The target was a YugN family protein from Paenibacillus, possibly a single domain of it, and the binder was a nanobody of 120 residues.

Target sequence: MIIENSGLNGLKSELGYLDEAAEKAGFFRGQWEYTRATYDLKIEDSQSEDVYYLRVNTRAIEGKLENPHAVLIIEDVYIGLSTFPHGLDYETPIPKHVMDVANKGIQALYSALS

Starting nanobody: QVQLQESGGGLVQPGGSLRLSCAASGSVSNINSMGWYRQTPGNQRELVATIFYDGYKDYADSLKGRFTISRENAENTVYLQMNSLKPEDTAIYYCKYILFVTRALLEDYWGQGTQVTVSS

Structure prediction before any mutation:
């Protein structure tokens, strides 16, 4: 599920500062390449044993991700249900209490970048 | 508001040199980086060189050794020294500043561009 009004889309930061803010907000850098990175927040649903990931997608607009001065832009924010073995299901409806945790994670990341 | 003023472009013969300047004025504080890009008709802007707040310099690989970026900290000014100019260096050269608007968030600003023409 795409979170269209996250308040994160279009924000720009350096890789080092974004890594620091993401870590402070409980995110970790998931996938990355020379020009793209994801920051993931793991959400464990205590009610169902399901696991969700809140994913923040970024693209380098200056430099490459091997460079600590790379400038990243936040393009999209997603949430998905974790599926075996390593997939995300973006189509299954997200429970409200999981979405509430996701929204708190978004606000924490925004605050750490401010 | 941040305003960028480029200067130093013009017509030069092959093998010649030019020095581009870009001065920032207005509410300029907390500069992340200052740099130069160039553009030919029908193509995207390409990186020429960038200098960061910690002195790190990033050059396009094909231009390293001929072009040198430098800055004047007291005046918020970035320079591009272009030596051994070739006709393929003909382009509009844009300066770009990136500022910290918070502790981690960035905004970029572009100049209007200055024409460099290398022709015999």
């Amino acid at each position: 599920m795409i979170i269209e009004n996250s308040g994160l889309n279009g924000l720009k930061s350096e890789l080092g500062y974004l890594d620091e803010a993401a870590e402070k907000a409980g995110f970790f850098r998931g996938q990355w390449e020379y020009t793209r990175a994801t920051y993931d927040l793991k959400i464990e649903d205590s009610q169902s044993e399901d696991v969700y990931y809140l994913r923040v997608n970024t693209r380098a607009i200056e430099g490459k991700l091997e460079n600590p001065h790379a400038v990243l832009i936040i393009e999209d924010v997603y949430i998905g249900l974790s599926t075996f073995p390593h997939g995300l299901d973006y189509e299954t409806p997200i429970p409200k209490h999981v979405m509430d945790v996701a929204n708190k994670g978004i606000q924490a990341l925004y605050s750490a970048l401010s | 508001q941040v305003q960028l003023q480029e200067s130093g472009g013009g017509l030069v013969q092959p093998g010649g040199s030019l020095r581009l300047s870009c001065a920032a004025s207005g509410s300029v504080s907390n500069i992340n980086s200052m740099g130069w890009y160039r553009q030919t008709p029908g193509n995207q802007r390409e990186l020429v060189a960038t200098i960061f707040y910690d002195g790190y310099k990033d050059y396009a690989d094909s231009l390293k050794g001929r072009f040198t970026i430098s800055r004047e900290n007291a005046e918020n000014t970035v320079y591009l020294q272009m030596n051994s100019l070739k006709p393929e260096d003909t382009a509009i050269y844009y300066c770009k500043y990136i500022l910290f608007v918070t502790r981690a968030l960035l905004e970029d600003y572009w100049g209007q561009g200055t024409q460099v023409t290398v022709s015999s």

The site combined strand residues (Leu11 to Glu14, Ile61, Glu62, Val71), helical residues (Tyr17, Ala112, Leu113) and loop residues, including Gly63, Asn67, His69 and Ser114. Numbering runs sequentially along each chain and follows no antibody scheme. All structures and binding outcomes here came from computation, not from measurement.

At the start, the nanobody's CDR3 lay along the target's Leu11 to Ser13 and reached Tyr17 and Leu113, while CDR2 gathered around the target's His69. The binder's Lys96 and framework Tyr37 engaged the target's Glu62, and Asn32 in CDR1 hydrogen-bonded to its Glu14. This design served as the current lead until a variant improved on it.

The first step combined Thr50Ile in CDR2 with Leu105Thr in CDR3, and the pair was predicted to bind more weakly. Thr50 had only grazed the target's Glu62, and isoleucine found no lasting contact. Leu105 had rested against the target's Leu11 and Leu113, whereas the shorter, more polar threonine reached only Leu113. Poorer coverage of this hydrophobic patch was a plausible cause, although the two changes were not separated.

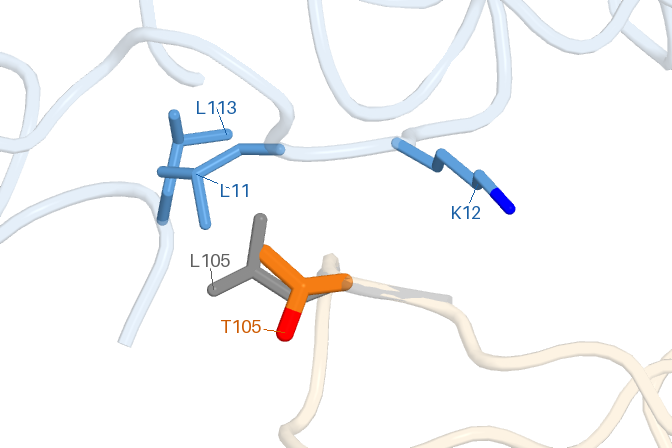
Leu105Thr beside the target's Leu11, Lys12 and Leu113, with the old side chain in gray, the new one in orange and target residues in blue. The close-ups each come from a single predicted structure, whose polar contacts are dashed; the text goes by what most predictions agree on, which may be fewer bonds.

Asp58Leu, in CDR2, left predicted binding about the same. The aspartate had no steady partner, and leucine merely brushed the target's Gly63, while the binder's Asp54 stopped packing on the target's His69. Position 58 seemed too peripheral for a hydrophobic side chain to bury much surface, and the lead was unchanged.

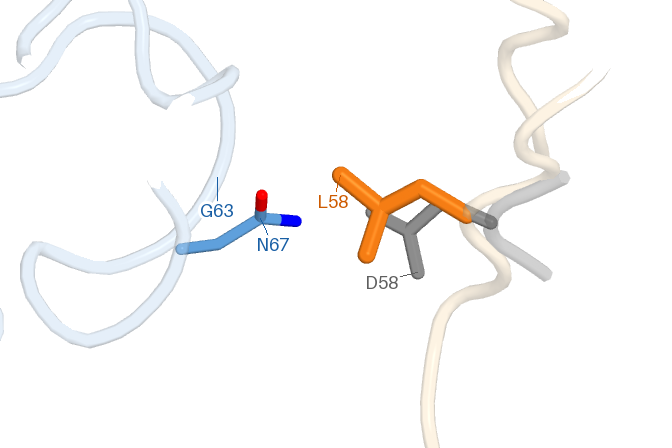
Asp58Leu with the target's Gly63 and Asn67.

Tyr56Phe in CDR2 was then paired with Leu105Ile, and the variant was predicted to bind about as well as the lead. Without its hydroxyl, the ring at 56 kept the target's His69 but lost Asn67. Isoleucine covered the target's Leu11 and Leu113 just as leucine had. Elsewhere in the binder, Ala104 gained a backbone hydrogen bond to Leu113, and Asp54 lost its packing on His69. These conservative changes were tolerated together but not kept.

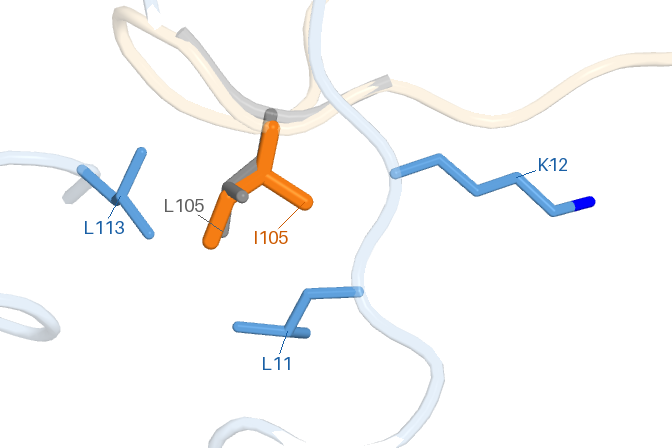
Leu105Ile with the target's Leu11, Lys12 and Leu113.

With Leu105Phe alone, the nanobody was predicted to bind worse. The ring retained the target's Leu11 and Leu113 and also reached its Tyr110 and Ser114, while the binder's Ala104 again bonded to the Leu113 backbone. These added contacts did not explain the decline. A broad, rigid ring may simply have fitted the patch less comfortably than an aliphatic chain.

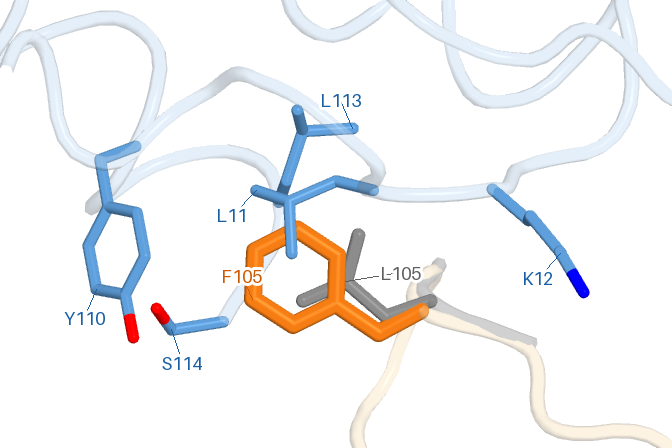
Leu105Phe among the target's Leu11, Lys12, Tyr110, Leu113 and Ser114.

The next step made two CDR2 changes, Phe52Arg and Tyr56Gln, with no clear effect on predicted binding. Arginine packed on the target's His69, as phenylalanine had, and added a hydrogen bond to it. Glutamine gave up the tyrosine's contacts with Asn67 and His69, and the binder's Tyr53 and Asp54 also let go of His69. Either the new bond offset those losses or they mattered little. Neither change was carried forward.

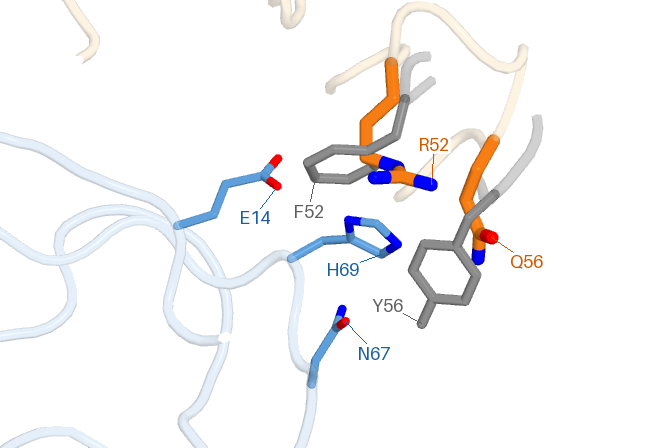
Phe52Arg and Tyr56Gln with the target's Glu14, Asn67 and His69.

Asp58Ser together with Leu105Phe was predicted to bind far more weakly. The phenylalanine again touched the target's Leu11, Tyr110, Leu113 and Ser114, and neither aspartate nor serine at 58 held a steady contact. The drop exceeded that for Leu105Phe alone, suggesting an added cost from serine in this combination, but the contacts offered no reason for it.

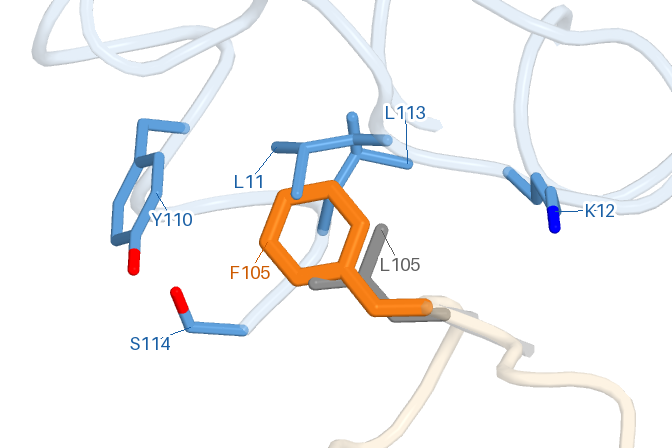
Leu105Phe, from the variant also carrying Asp58Ser, with the target's Leu11, Tyr110, Leu113 and Ser114.

Tyr53Glu, in CDR2, was predicted to bind far better and became the current lead. Tyrosine had packed on the target's His69, yet the glutamate had no steady partner in this model. The gains appeared at other binder residues: Asn32 bonded to the His69 backbone, and Thr50 and Phe52 packed on the target's Glu62, although Tyr56 left His69. Removing the bulky ring may have allowed the neighboring residues to settle more favorably, so the benefit was probably indirect.

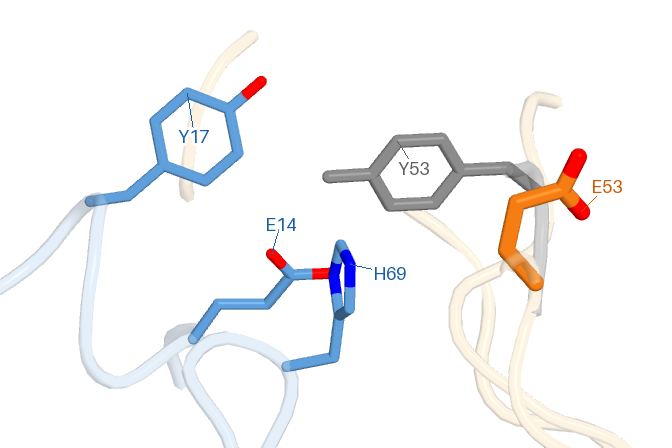
Tyr53Glu with the target's Glu14, Tyr17 and His69.

On this new background, Asp54Ser in CDR2 was predicted to bind neither better nor worse. Aspartate had packed against the target's His69, and the smaller serine scarcely reached it. Neither that packing nor the negative charge at 54 appeared essential, and the lead stayed as it was.

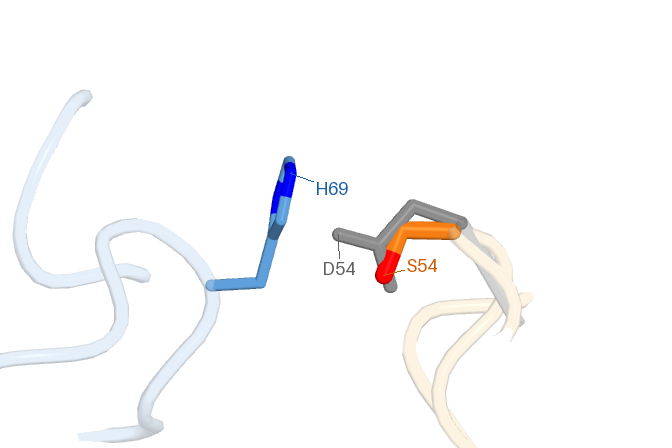
Asp54Ser beside the target's His69.

Ile98Tyr, in CDR3, gave a design predicted to bind more tightly, and it took over as the lead. Both side chains packed on the target's Glu62 and Val71, so the partners alone did not account for the gain. Tyrosine offers a broad face and a polar tip, which may have suited a surface where a hydrophobic valine adjoined a carboxylate.

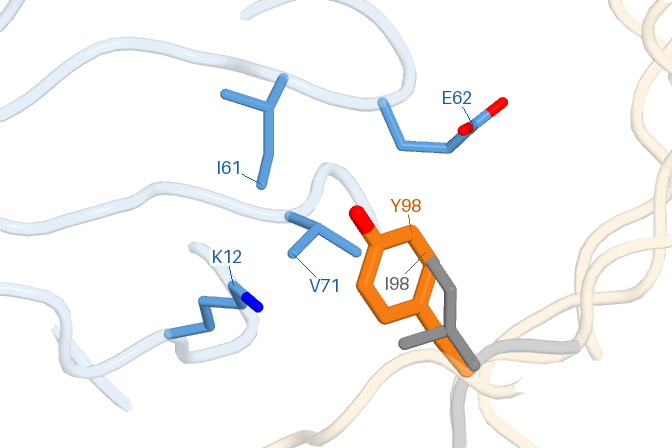
Ile98Tyr with the target's Lys12, Ile61, Glu62 and Val71.

The following step combined Glu53His with Tyr98Lys, and the result was predicted to bind much worse. In the lead as now modelled, Glu53 packed on the target's His69 and lay near the like-charged Glu14, whereas histidine only skimmed Tyr17. Lysine kept the contact with the target's Val71 and formed a salt bridge with Glu62.

However, the binder's Tyr37 and Thr50 lost their hydrogen bonds to Glu62, and its Asp108 came close to that same negative charge. Asn32 also lost the His69 backbone, while Tyr56 regained packing on His69. The new salt bridge may have come at the expense of an established polar network, though either change could have driven the decline.

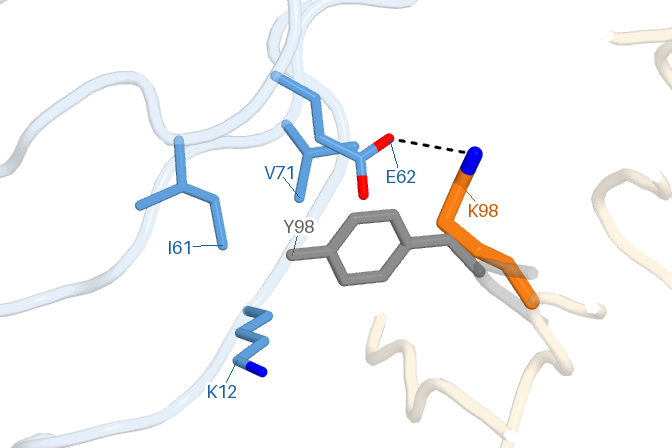
Tyr98Lys with the target's Lys12, Ile61, Glu62 and Val71.

Thr50His and Arg103His, in CDR2 and CDR3 respectively, were together predicted to bind better, and both entered the current lead. His50 kept the threonine's packing on the target's Glu62 but not its hydrogen bond. Arg103 had bonded to the backbone of the target's Ser111, Ala112 and Ser114 and packed on Ser114. Histidine retained the Ala112 and Ser114 bonds and packed on Leu113 instead, as suited a compact ring able to donate hydrogen bonds.

Meanwhile the binder's Tyr98 gained packing on the target's Ile61 and a hydrogen bond to Glu62. Its Asn32 lost the His69 backbone, and its Phe100 and Leu106 came away from Glu14. The improvement could not be assigned to either histidine alone.

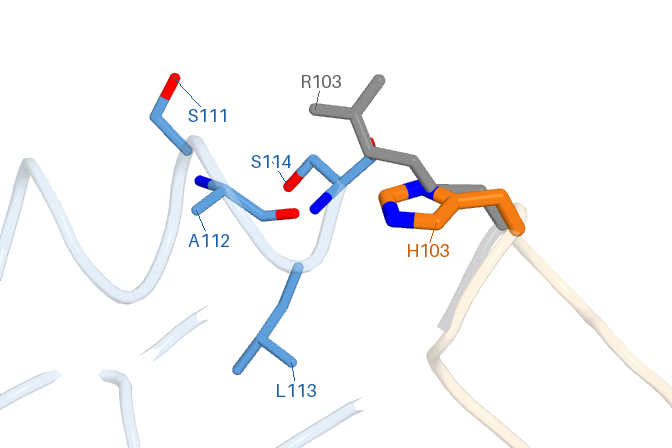
Arg103His with the target's Ser111, Ala112, Leu113 and Ser114.

Predicted binding held roughly steady with Leu105Met, which was not adopted. Methionine covered the target's Leu11 and Leu113 and extended to Tyr110, while the binder's Glu53 picked up packing on His69. Since phenylalanine had also reached Tyr110, its penalty more likely reflected its shape than that contact. A flexible chain could presumably adapt where a ring could not.

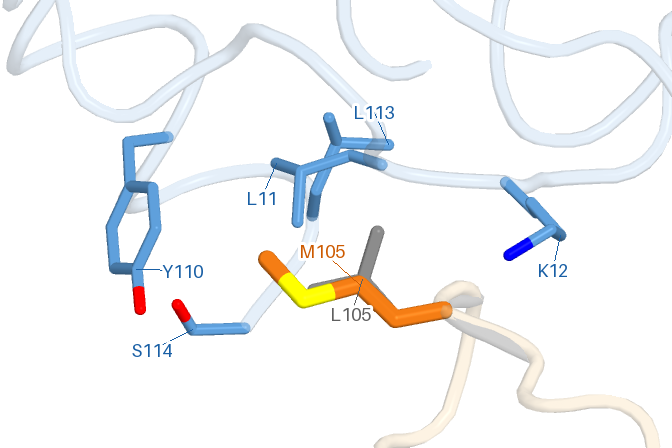
Leu105Met among the target's Leu11, Lys12, Tyr110, Leu113 and Ser114.

Ala104Ser, in CDR3, was predicted to bind about as tightly as the lead. Alanine had packed against the target's Tyr17 and Leu113 while its backbone bonded to Ser13. Serine preserved the Ser13 and Tyr17 contacts and exchanged packing on Leu113 for a hydrogen bond to that residue's backbone. A small polar group apparently fitted without adding anything overall, so alanine remained.

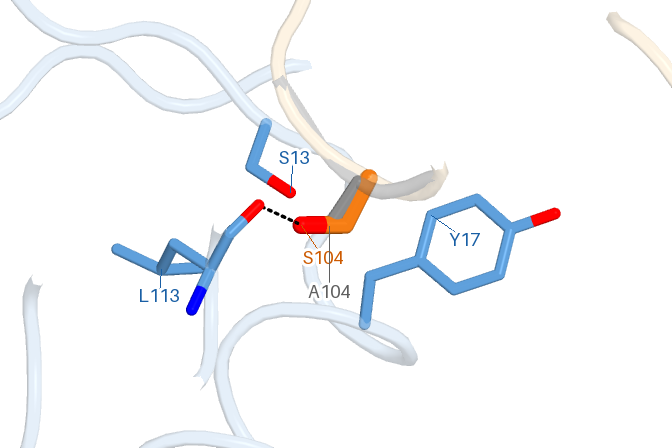
Ala104Ser with the target's Ser13, Tyr17 and Leu113.

In CDR1, Asn32Tyr was predicted to bind more weakly. Tyrosine kept the asparagine's hydrogen bond to the target's Glu14, packed on it as well, and bonded to the His69 backbone. The binder's Asp54 and Tyr56 also gained contacts with His69, and its Glu53 moved away from Glu14, but its Phe52 lost the target's Glu62 and Gly63. The larger side chain may have shifted CDR2 out of a better position.

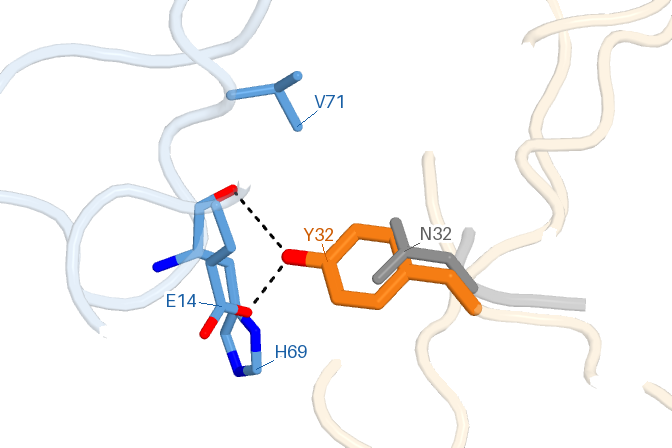
Asn32Tyr with the target's Glu14, His69 and Val71.

Ala104Val produced a design predicted to bind far worse. The model could not place this variant on the target with confidence, so its contacts could not be read. Alanine had sat against the target's Tyr17 and Leu113 with its backbone bonded to Ser13. Given that serine was tolerated, the branched valine was probably too bulky for this space.

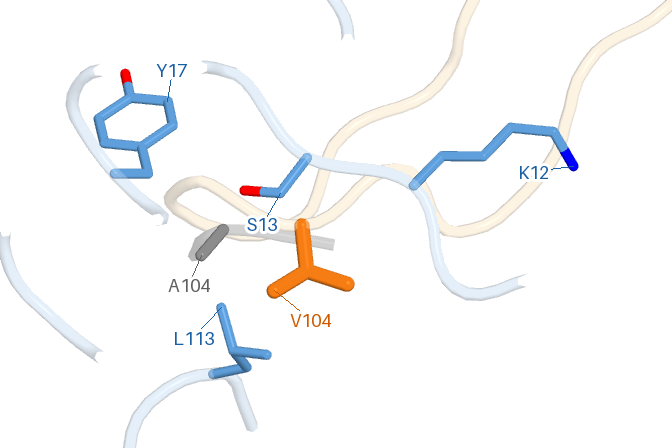
Ala104Val laid onto the earlier design's pose, with the target's Lys12, Ser13, Tyr17 and Leu113.

Tyr56Leu made no appreciable difference to predicted binding and was not kept. Both side chains only brushed the target's Asn67, while the binder's Glu53 gained packing and a hydrogen bond with His69. As the earlier paired changes had suggested, position 56 did not seem to need an aromatic ring.

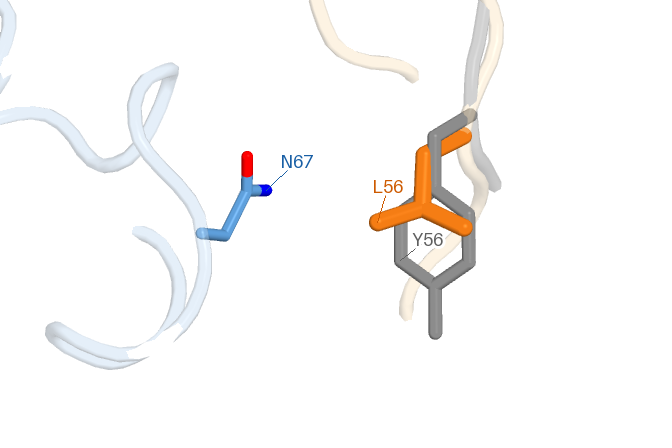
Tyr56Leu beside the target's Asn67.

The best design overall carried Thr50His, Tyr53Glu, Ile98Tyr and Arg103His. It was predicted to bind far more tightly than the starting nanobody, and its interface was modelled with confidence.

Final nanobody: QVQLQESGGGLVQPGGSLRLSCAASGSVSNINSMGWYRQTPGNQRELVAHIFEDGYKDYADSLKGRFTISRENAENTVYLQMNSLKPEDTAIYYCKYYLFVTHALLEDYWGQGTQVTVSS

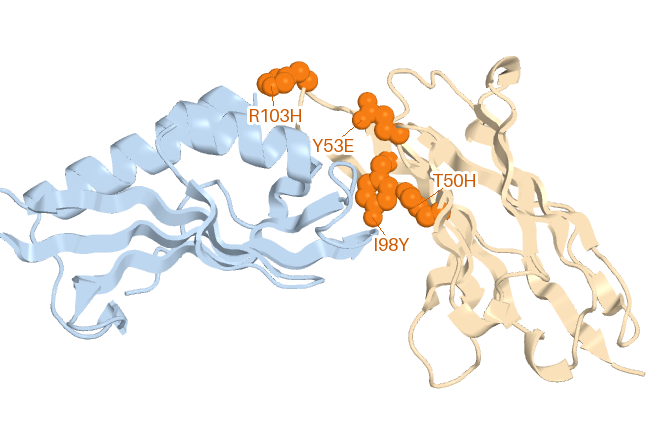
The whole final complex, with the target in pale blue, the binder in pale orange and side chains that differ from the start as orange spheres.

For this target, the predictions favored a CDR3 fitted closely to the strand and neighboring helices. That meant a small residue at binder position 104, alanine or serine, and a medium-sized, nonaromatic hydrophobic one at 105 to cover the target's Leu11 and Leu113. The binder's Phe100 on Tyr17, Thr102 on the Leu113 backbone, and Leu106 and Asp108 on Lys12 supported this arrangement, though none was varied.

Around the target's Glu62, the predictions favored tyrosine at binder position 98, alongside the hydrogen bond from Tyr37 and the salt bridge from Lys96. Histidines at 50 and 103 were favored as a pair. Glutamate was strongly preferred to tyrosine at 53, despite lying near the target's Glu14 in the final model, while 54 and 56 were permissive.

The predictions argued against valine at 104, phenylalanine at 105 (especially with serine at 58) and tyrosine at 32, and against pairing Ile50 with Thr105 or His53 with Lys98. Extra contacts repeatedly failed to improve predicted binding, and the models seemed to reward a side chain that fitted its space and left its neighbors well placed.